The target is a DUF433 domain-containing protein from the Bacteroidota/Chlorobiota group. The site on it combines helices and loops, and the binder is an antibody Fv.

Target sequence: MNYGAINIDYETMGGTPVFTGTRVPIQTLFDYIEGGDDLNEFLDDYPTVLKEVAIQVLEMAKKTLTNEKMLYENFAG

Starting design: VH: QVQLQESGPGLVKPSQTLSLTCSFSGFSGHTSLKDWGWIRQPSGKGLEWLAYIDTSGETEYNPSLKSRLTISKDTSKNQVSLKITSVTAADTAVYFCARMTPEAIAYWGQGTLVTVSS VL: DIQMTQSTSSLSASVGDRVTITCRASQRIDDELAWYQQKPGKAVKLLIYYAYKLESGVPSRFSGSGSGTDYTLTISSLQQEDFATYFCQQAWDYPWTFGQGTKLEIK

A model of the two together, with the target as the first chain:
């Protein structure tokens, strides 16, 4: 399954979401940022991930988290 | 500058457990966020990938040795370790630690020779 | 397991020569292939990843090409420091596997 900047292939990565065209998990970007490294450090370490694709993933998360309707639909509890 | 340094026993007797440690320095960013692994090269033979550990602690092992291998990391010490149980002469090799990504083995240590002999 | 075959175990060449080293996978690996250089007493060095992408700091005389199952490392003008053993490696599926190596020797 492909979601633009994100790809899921059950045959090779056990269904782990990866940046499209790579085997780099989406989680790795967030692990870097949460661990105190920045986007440039992540891109230097994983040069198969294009900056614009990484920005697209960040934009997807931003749109969900900054939209009241989307927050209610996904995180209301 | 980036350095990976393997440390190991040099000589191990058959049936014992081989323990190796790798220390890292010189990487930009936090080493706890990076993926690590081990490769070996028996004398006069090709390279054999052994194990991978990712930033979350998830592991992958070469199935030909899987029951005998344990990879672990100690983020507080900037170290990754490998244990191989029940060693035989077939485990005699140069052992390399490495910084890995899902697509390549980006930086390799110099390697340390381990000989399994009575 | 995916078998990686480097059909040539040893090549002799002179400084300035164009050299090609080939690697074949037992199945399609969709460009998930890396090339490494090994010299005695030195750490193994990544040259090429994703079949054709040059690792930072590697001289531009090195290049990778190929697709599917057949891949090539090219050195466009051989230098003295390029005499080494070269390995290909697939990163498509675990266990990761290497070619047997091609030793490049001075003629």

One side of the site is acidic, with Asp31, Asp37, Glu41 and Asp45 around Tyr32. On the other, loops present Arg23, Tyr46, Pro47 and Thr48. Binder residues are labelled heavy or light, unlabelled residues belong to the target, and numbering runs sequentially along each chain.

All structures and binding outcomes here are computed, not measured. Each design is built on the best so far, the incumbent, and compared with it.

Does mutating heavy glutamate 103 to valine make this antibody a weaker binder?

Prediction: Yes, weaker. Heavy Glu103, in CDR-H3, lies against Thr22, Arg23 and Thr48, hydrogen bonding to Thr48 and the Arg23 backbone. Valine's side chain cannot make those bonds, which probably explains the loss, though the variant cannot be placed reliably.

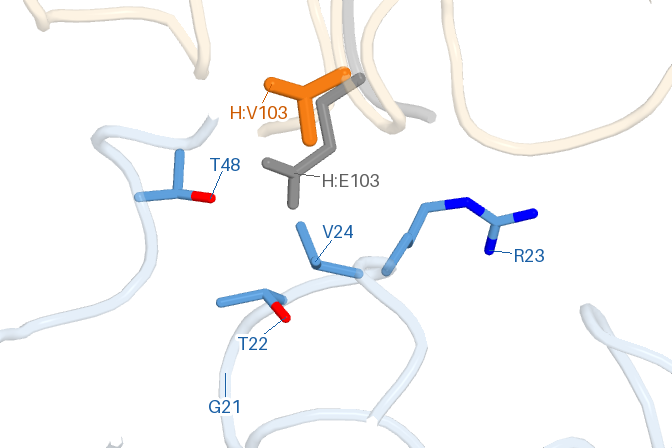
Heavy glutamate 103 (gray) to valine (orange), overlaid on the earlier pose, with target Thr22, Arg23 and Thr48 in blue. Here and below, any dashes link polar atoms that lie close in one sampled model; some don't hold up in repeat predictions, and the text doesn't count them.

Would the antibody bind better or worse after changing heavy threonine 101 to phenylalanine and light lysine 53 to valine?

Prediction: Worse. Heavy Thr101 in CDR-H3 rests on Tyr46, and light Lys53 in CDR-L2 on Thr48. Both become hydrophobic, but with simultaneous mutations and no dependable structure, neither can be singled out.

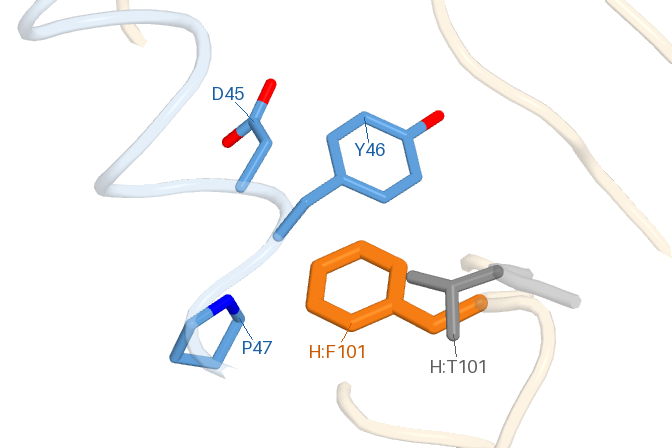
Heavy threonine 101 to phenylalanine, beside Asp45, Tyr46 and Pro47.

If we changed heavy serine 56 to arginine, would you call the result a stronger or weaker binder?

Prediction: Much stronger. In CDR-H2, serine only grazes Gln27, whereas arginine lies against Gln27 and Asp31. Its reach, and its positive charge beside an aspartate, plausibly suit this helix. Heavy Arg99 also gains a hydrogen bond to the Asp45 backbone. This design becomes the incumbent.

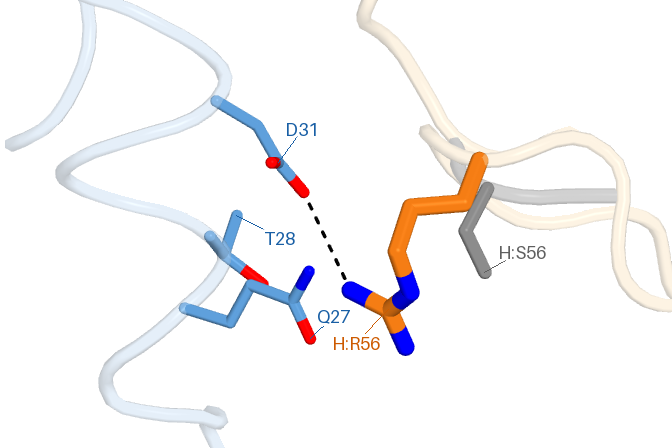
Heavy serine 56 to arginine, with Gln27, Thr28 and Asp31.

Does changing heavy lysine 34 to tyrosine weaken binding?

Prediction: Yes, greatly. Heavy Lys34 in CDR-H1 forms salt bridges with Glu41 and Asp45. The variant's pose is uncertain, but a neutral ring cannot replace that charge pairing, which is the likely problem.

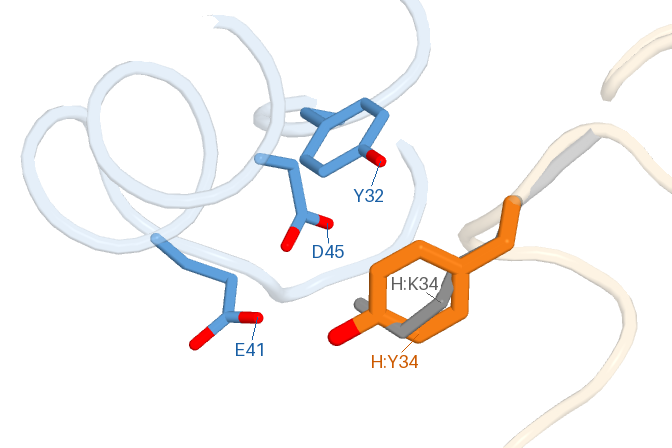
Heavy lysine 34 to tyrosine, overlaid on the earlier pose near Tyr32, Glu41 and Asp45.

Would binding be better or worse after mutating heavy leucine 33 to arginine?

Prediction: Far worse. This CDR-H1 leucine nestles against Tyr32, Gly35 and Asp37, and no convincing pose emerges with arginine. Despite the acids nearby, the spot seems to prefer compact hydrophobic packing to a long, charged side chain.

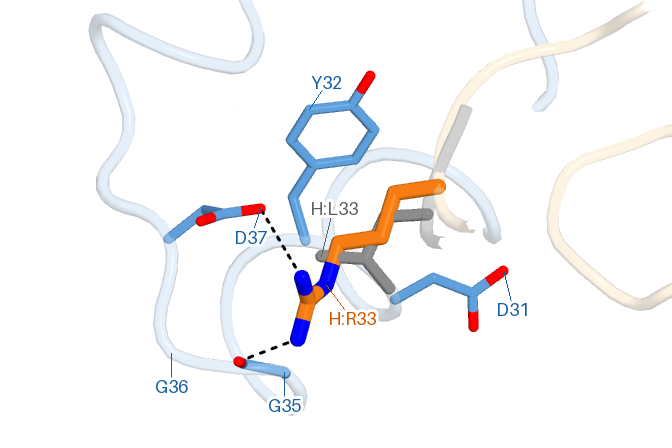
Heavy leucine 33 to arginine, among Asp31, Tyr32, Gly35 and Asp37.

If we changed heavy alanine 104 to methionine and light alanine 91 to leucine, would you expect a stronger or weaker binder?

Prediction: Stronger. Heavy Met104 in CDR-H3 reaches Pro47, where alanine has no lasting contact. Light Leu91 in CDR-L3 only brushes Arg23, without alanine's backbone hydrogen bond to it. Heavy Arg99 loses its bond to the Asp45 backbone, and heavy Pro102 leaves Tyr46. New hydrophobic packing may outweigh those losses, but neither mutation is tested alone. Both enter the incumbent.

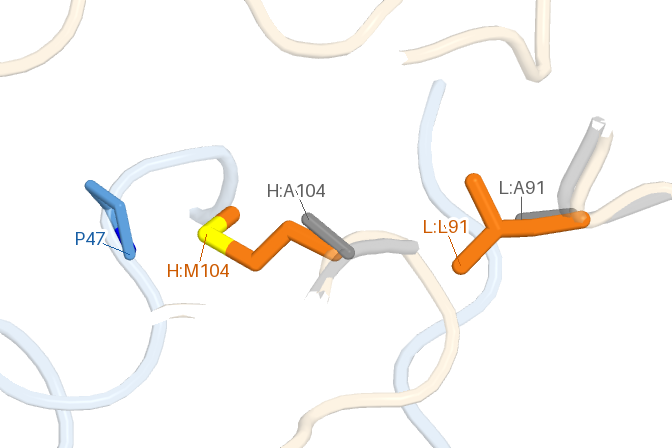
Light alanine 91 to leucine and heavy alanine 104 to methionine, with Pro47.

Does mutating heavy arginine 99 to alanine make a weaker binder?

Prediction: Yes, much weaker. From CDR-H3, heavy Arg99 hydrogen bonds to Tyr32 and sits against Asp45 in a salt bridge. Alanine has neither the reach nor the charge, which probably accounts for the drop, although its complex cannot be modelled with confidence.

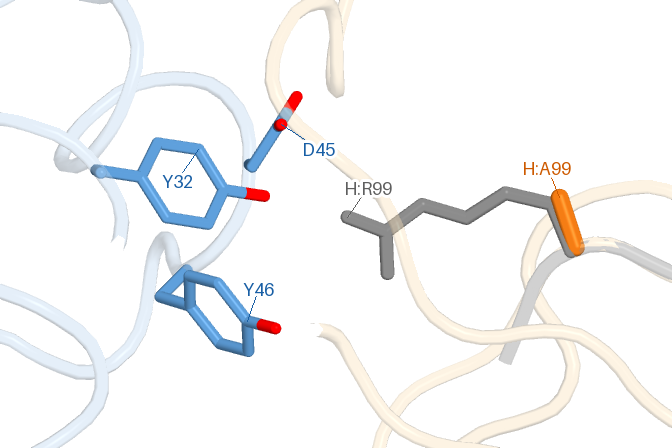
Heavy arginine 99 to alanine, overlaid on the earlier pose beside Tyr32, Asp45 and Tyr46.

Would the antibody bind better or worse after changing light glutamate 32 to valine?

Prediction: Better. Both versions of this CDR-L1 residue lean on Arg23, and the glutamate forms no salt bridge with it. Valine may better suit the arginine's hydrocarbon stem. Meanwhile, light Tyr50 gains contact with Thr22 and Arg23, and heavy Pro102 with Met13. Heavy Glu103 leaves Thr22, and heavy Arg99 loses its Tyr32 bond and Asp45 packing, so the cause is hard to pin down. The valine joins the incumbent.

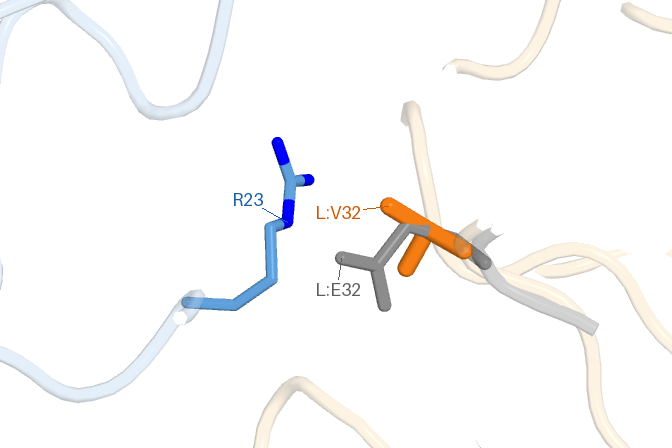
Light glutamate 32 to valine, next to Arg23.

If we changed light tryptophan 92 to tyrosine, would you call the result stronger or weaker?

Prediction: Neither; comparable to before. Either CDR-L3 aromatic covers Thr12 and hydrogen bonds through its backbone to Arg23. Tyrosine loses the backbone bond to Thr12, seemingly at little cost. The incumbent keeps tryptophan.

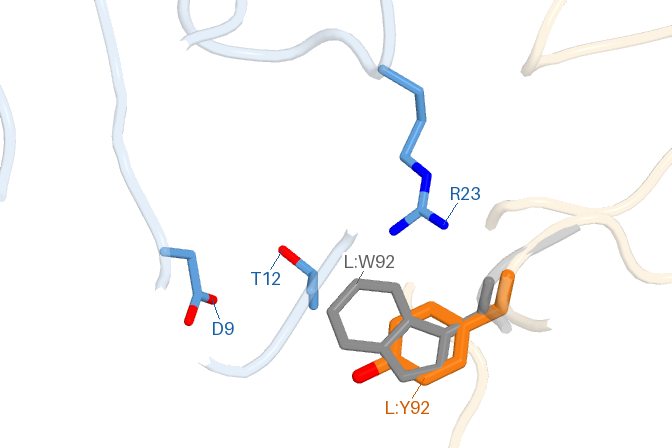
Light tryptophan 92 to tyrosine, with Asp9, Thr12 and Arg23.

Does changing light aspartate 93 to phenylalanine weaken binding?

Prediction: No, binding is essentially unchanged. The CDR-L3 aspartate skims Arg23, while phenylalanine settles against Glu11 and Thr12. These polar residues may offer a hydrophobic ring little reward, and the mutation is not kept.

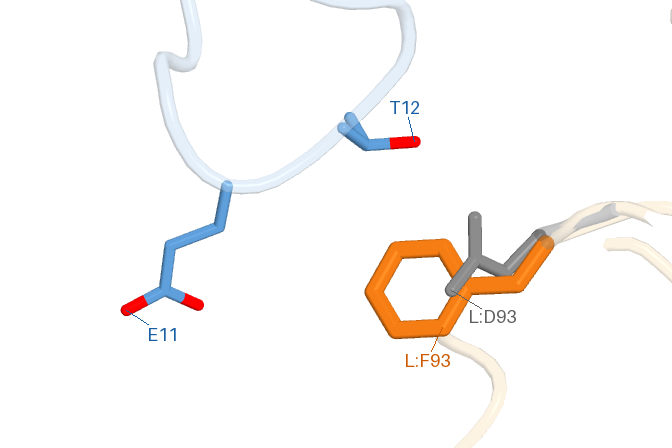
Light aspartate 93 to phenylalanine, beside Glu11 and Thr12.

Would binding be better or worse after mutating light valine 32 to isoleucine?

Prediction: Neither, it should be similar. Both branched hydrophobic side chains rest on Arg23. Hydrogen bonds appear from heavy Arg56 to Gln27 and from light Tyr50 to the Gly21 backbone, while light Tyr50 leaves Arg23 and light Trp92 loses its bond to Thr12. The exchanges seem to balance, and valine stays.

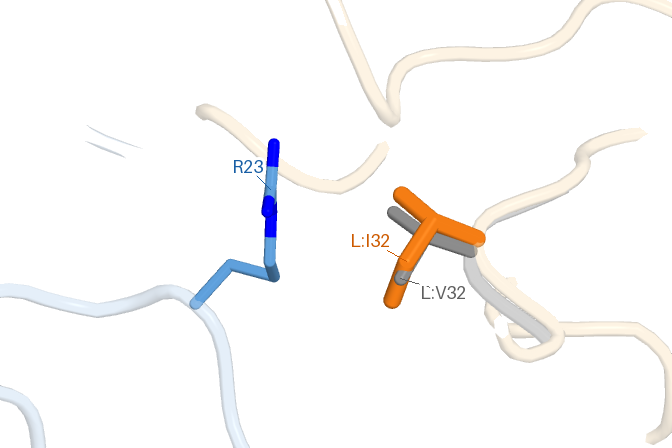
Light valine 32 to isoleucine, alongside Arg23.

If we changed heavy glutamate 103 to phenylalanine and light tryptophan 92 to tyrosine, would the binder be stronger or weaker?

Prediction: Much weaker. Heavy Phe103 meets Tyr46, Pro47 and Thr48 but lacks glutamate's hydrogen bonds, and light Tyr92 retains only its backbone bond to Arg23. The antibody shifts, with CDR-H1 trading bonds to Glu41 and Asp37 for contacts around Gly35. Since the light mutation alone is tolerated, phenylalanine is the likelier cause.

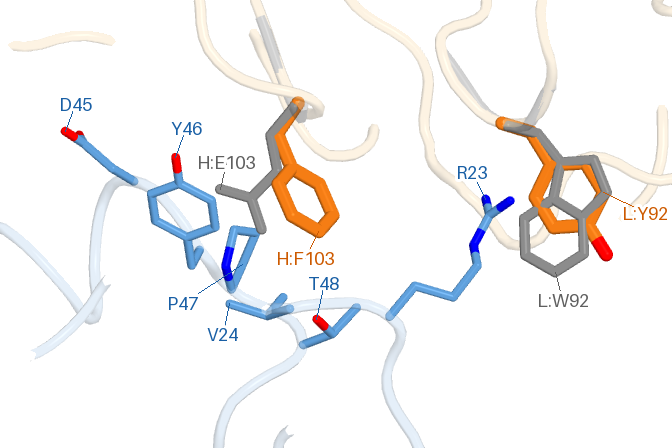
Heavy glutamate 103 to phenylalanine and light tryptophan 92 to tyrosine, with the old binder overlaid on the new pose near Arg23, Tyr46, Pro47 and Thr48.

Does mutating heavy arginine 56 to histidine and heavy threonine 101 to tyrosine make a weaker binder?

Prediction: Yes, weaker. Heavy His56 replaces packing against Gln27 and Asp31 with hydrogen bonds, and heavy Tyr101 touches Asp45 as well as Tyr46. However, heavy Lys34 loses its Glu41 salt bridge and heavy Thr55 its Asp31 hydrogen bond. Those losses may matter, but this design cannot separate the mutations.

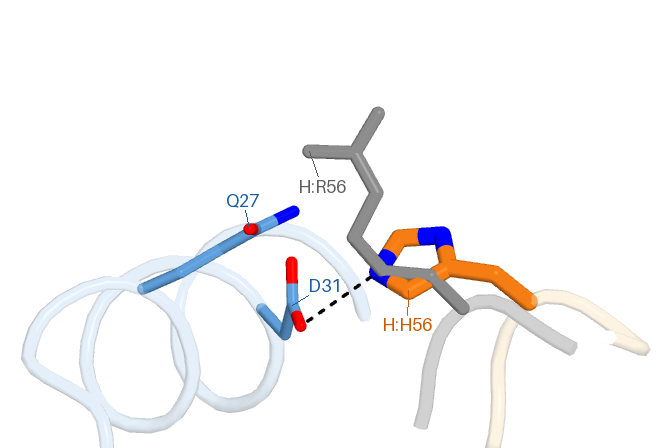
Heavy arginine 56 to histidine, with Gln27 and Asp31.

Would the antibody bind better or worse after changing heavy glutamate 103 to tyrosine?

Prediction: Far worse. Tyrosine contacts Val24, Tyr46, Pro47 and Thr48 and still hydrogen bonds to Thr48, but the bond to the Arg23 backbone is gone. The antibody moves again, rearranging its CDR-H1 contacts. Together with the valine and phenylalanine designs, this suggests that glutamate's hold on that backbone anchors the interface.

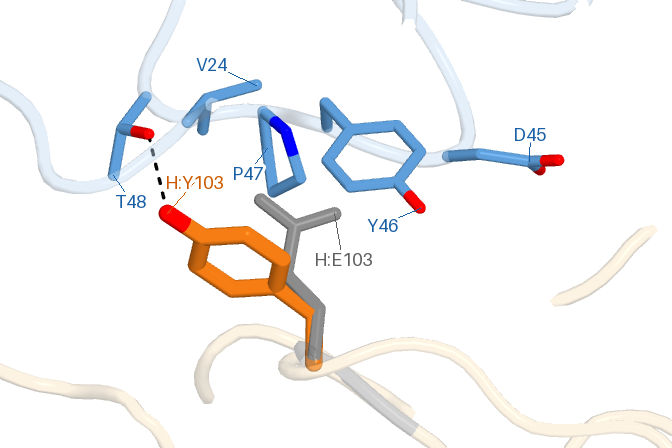
Heavy glutamate 103 to tyrosine, with the old binder overlaid on the new pose near Val24, Tyr46, Pro47 and Thr48.

If we changed heavy glycine 29 to arginine and light aspartate 93 to glutamate, would you expect a stronger or weaker binder?

Prediction: Weaker. Heavy Gly29 in CDR-H1 grazes Asp37 and Glu41, yet arginine engages neither consistently. Light Glu93, like aspartate, hardly reaches Arg23. Heavy His30 swaps a backbone bond with Asp37 for a bond to Gly35, and some packing against Thr22 and Arg23 disappears. Replacing a flexible glycine might disturb the loop, but neither mutation is isolated.

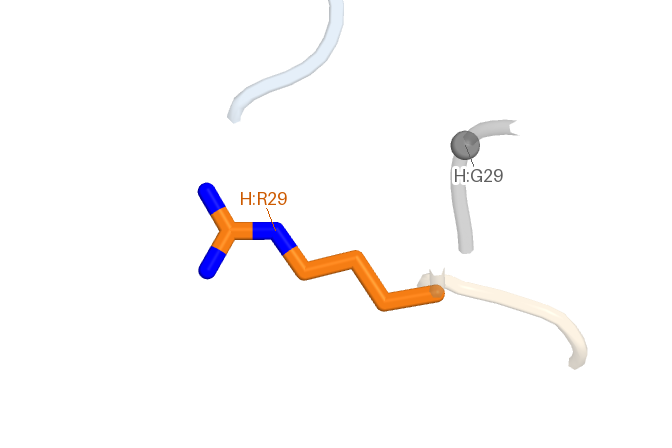
Heavy glycine 29 to arginine, with the old binder overlaid on the new pose and no target residue close enough to draw.

Does mutating heavy arginine 56 to lysine weaken binding?

Prediction: No, it stays about the same. Lysine lies against Gln27 and Asp31 as arginine does, although heavy Thr55 loses its bond to Asp31. Either long, positive side chain appears to serve, and the incumbent retains arginine.

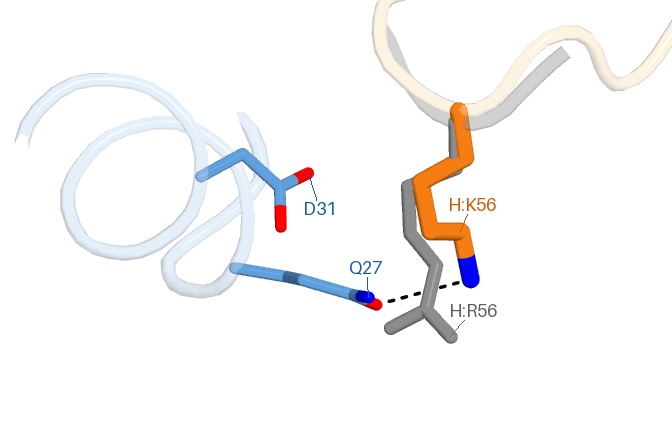
Heavy arginine 56 to lysine, beside Gln27 and Asp31.

Would binding be better or worse after changing only heavy threonine 101 to tyrosine?

Prediction: Worse. Tyrosine adds Asp45 to the existing Tyr46 contact, but heavy Pro102 moves from Met13 to Tyr46 and light Tyr49 loses Pro47. A bulky ring may displace its neighbors. That could also explain both earlier paired designs with an aromatic here, leaving the effects of their other mutations unknown.

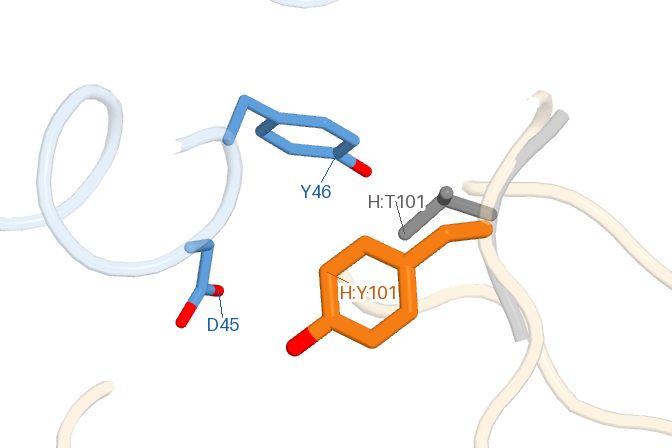
Heavy threonine 101 to tyrosine, with Asp45 and Tyr46.

If we changed heavy aspartate 35 to arginine, would you call the result stronger or weaker?

Prediction: Neither; comparable to the incumbent. The CDR-H1 aspartate scarcely meets Tyr46, whereas arginine hydrogen bonds to Thr28 and Tyr46, and heavy Arg99 engages Asp45 more fully. The contacts do not explain why no gain follows. Aspartate stays.

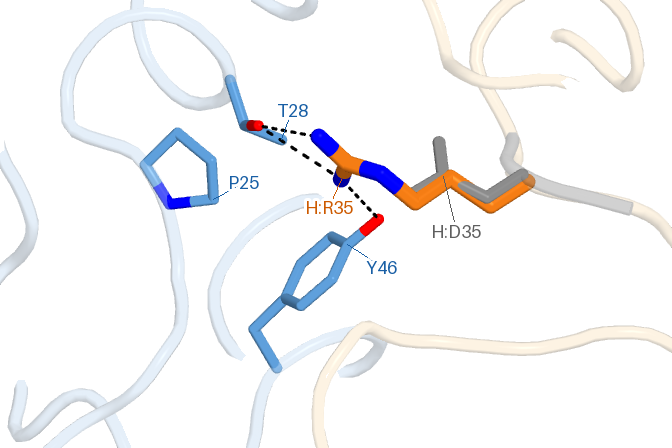
Heavy aspartate 35 to arginine, near Pro25, Thr28 and Tyr46.

The best design overall combines heavy serine 56 to arginine, heavy alanine 104 to methionine, light alanine 91 to leucine and light glutamate 32 to valine. It is predicted to bind far better than the start, with a confidently modelled interface.

Final design: VH: QVQLQESGPGLVKPSQTLSLTCSFSGFSGHTSLKDWGWIRQPSGKGLEWLAYIDTRGETEYNPSLKSRLTISKDTSKNQVSLKITSVTAADTAVYFCARMTPEMIAYWGQGTLVTVSS VL: DIQMTQSTSSLSASVGDRVTITCRASQRIDDVLAWYQQKPGKAVKLLIYYAYKLESGVPSRFSGSGSGTDYTLTISSLQQEDFATYFCQQLWDYPWTFGQGTKLEIK

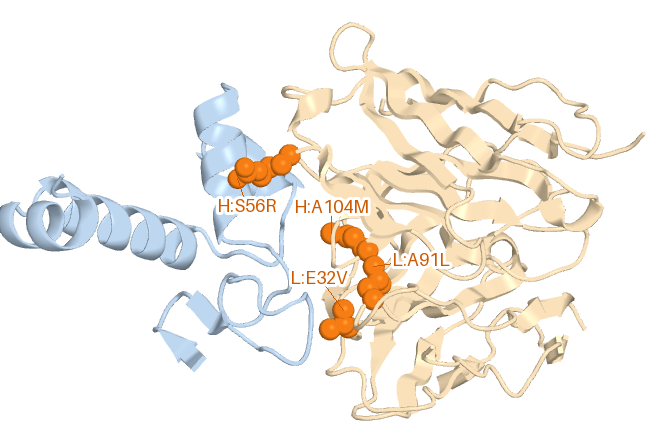
The final complex, with the target pale blue, the binder pale orange and side chains that differ from the start as orange spheres.

On the target's acidic side, the predictions favor well-placed positive charges: heavy Lys34 against Glu41 and Asp45, heavy Arg99 against Asp45, and arginine or lysine at heavy position 56 beside Gln27 and Asp31. Among these charges, they favor hydrophobic heavy Leu33 on Tyr32.

On the loop side, they favor heavy Glu103, bonded to Thr48 and the Arg23 backbone, and the small heavy Thr101 against Tyr46. Valine or isoleucine at light position 32 suits Arg23, and tryptophan or tyrosine at light position 92 suits Thr12. Heavy Met104 on Pro47 is supported as a pair with light Leu91, whose backbone bonds to Arg23 in the final model.

The predictions argue against removing the charge at heavy position 34 or 99, putting arginine at heavy position 33, or replacing heavy Glu103 with a hydrophobic or aromatic residue. They also disfavor a large ring at heavy position 101, where touching more of the target appears to cost the neighbors their fit.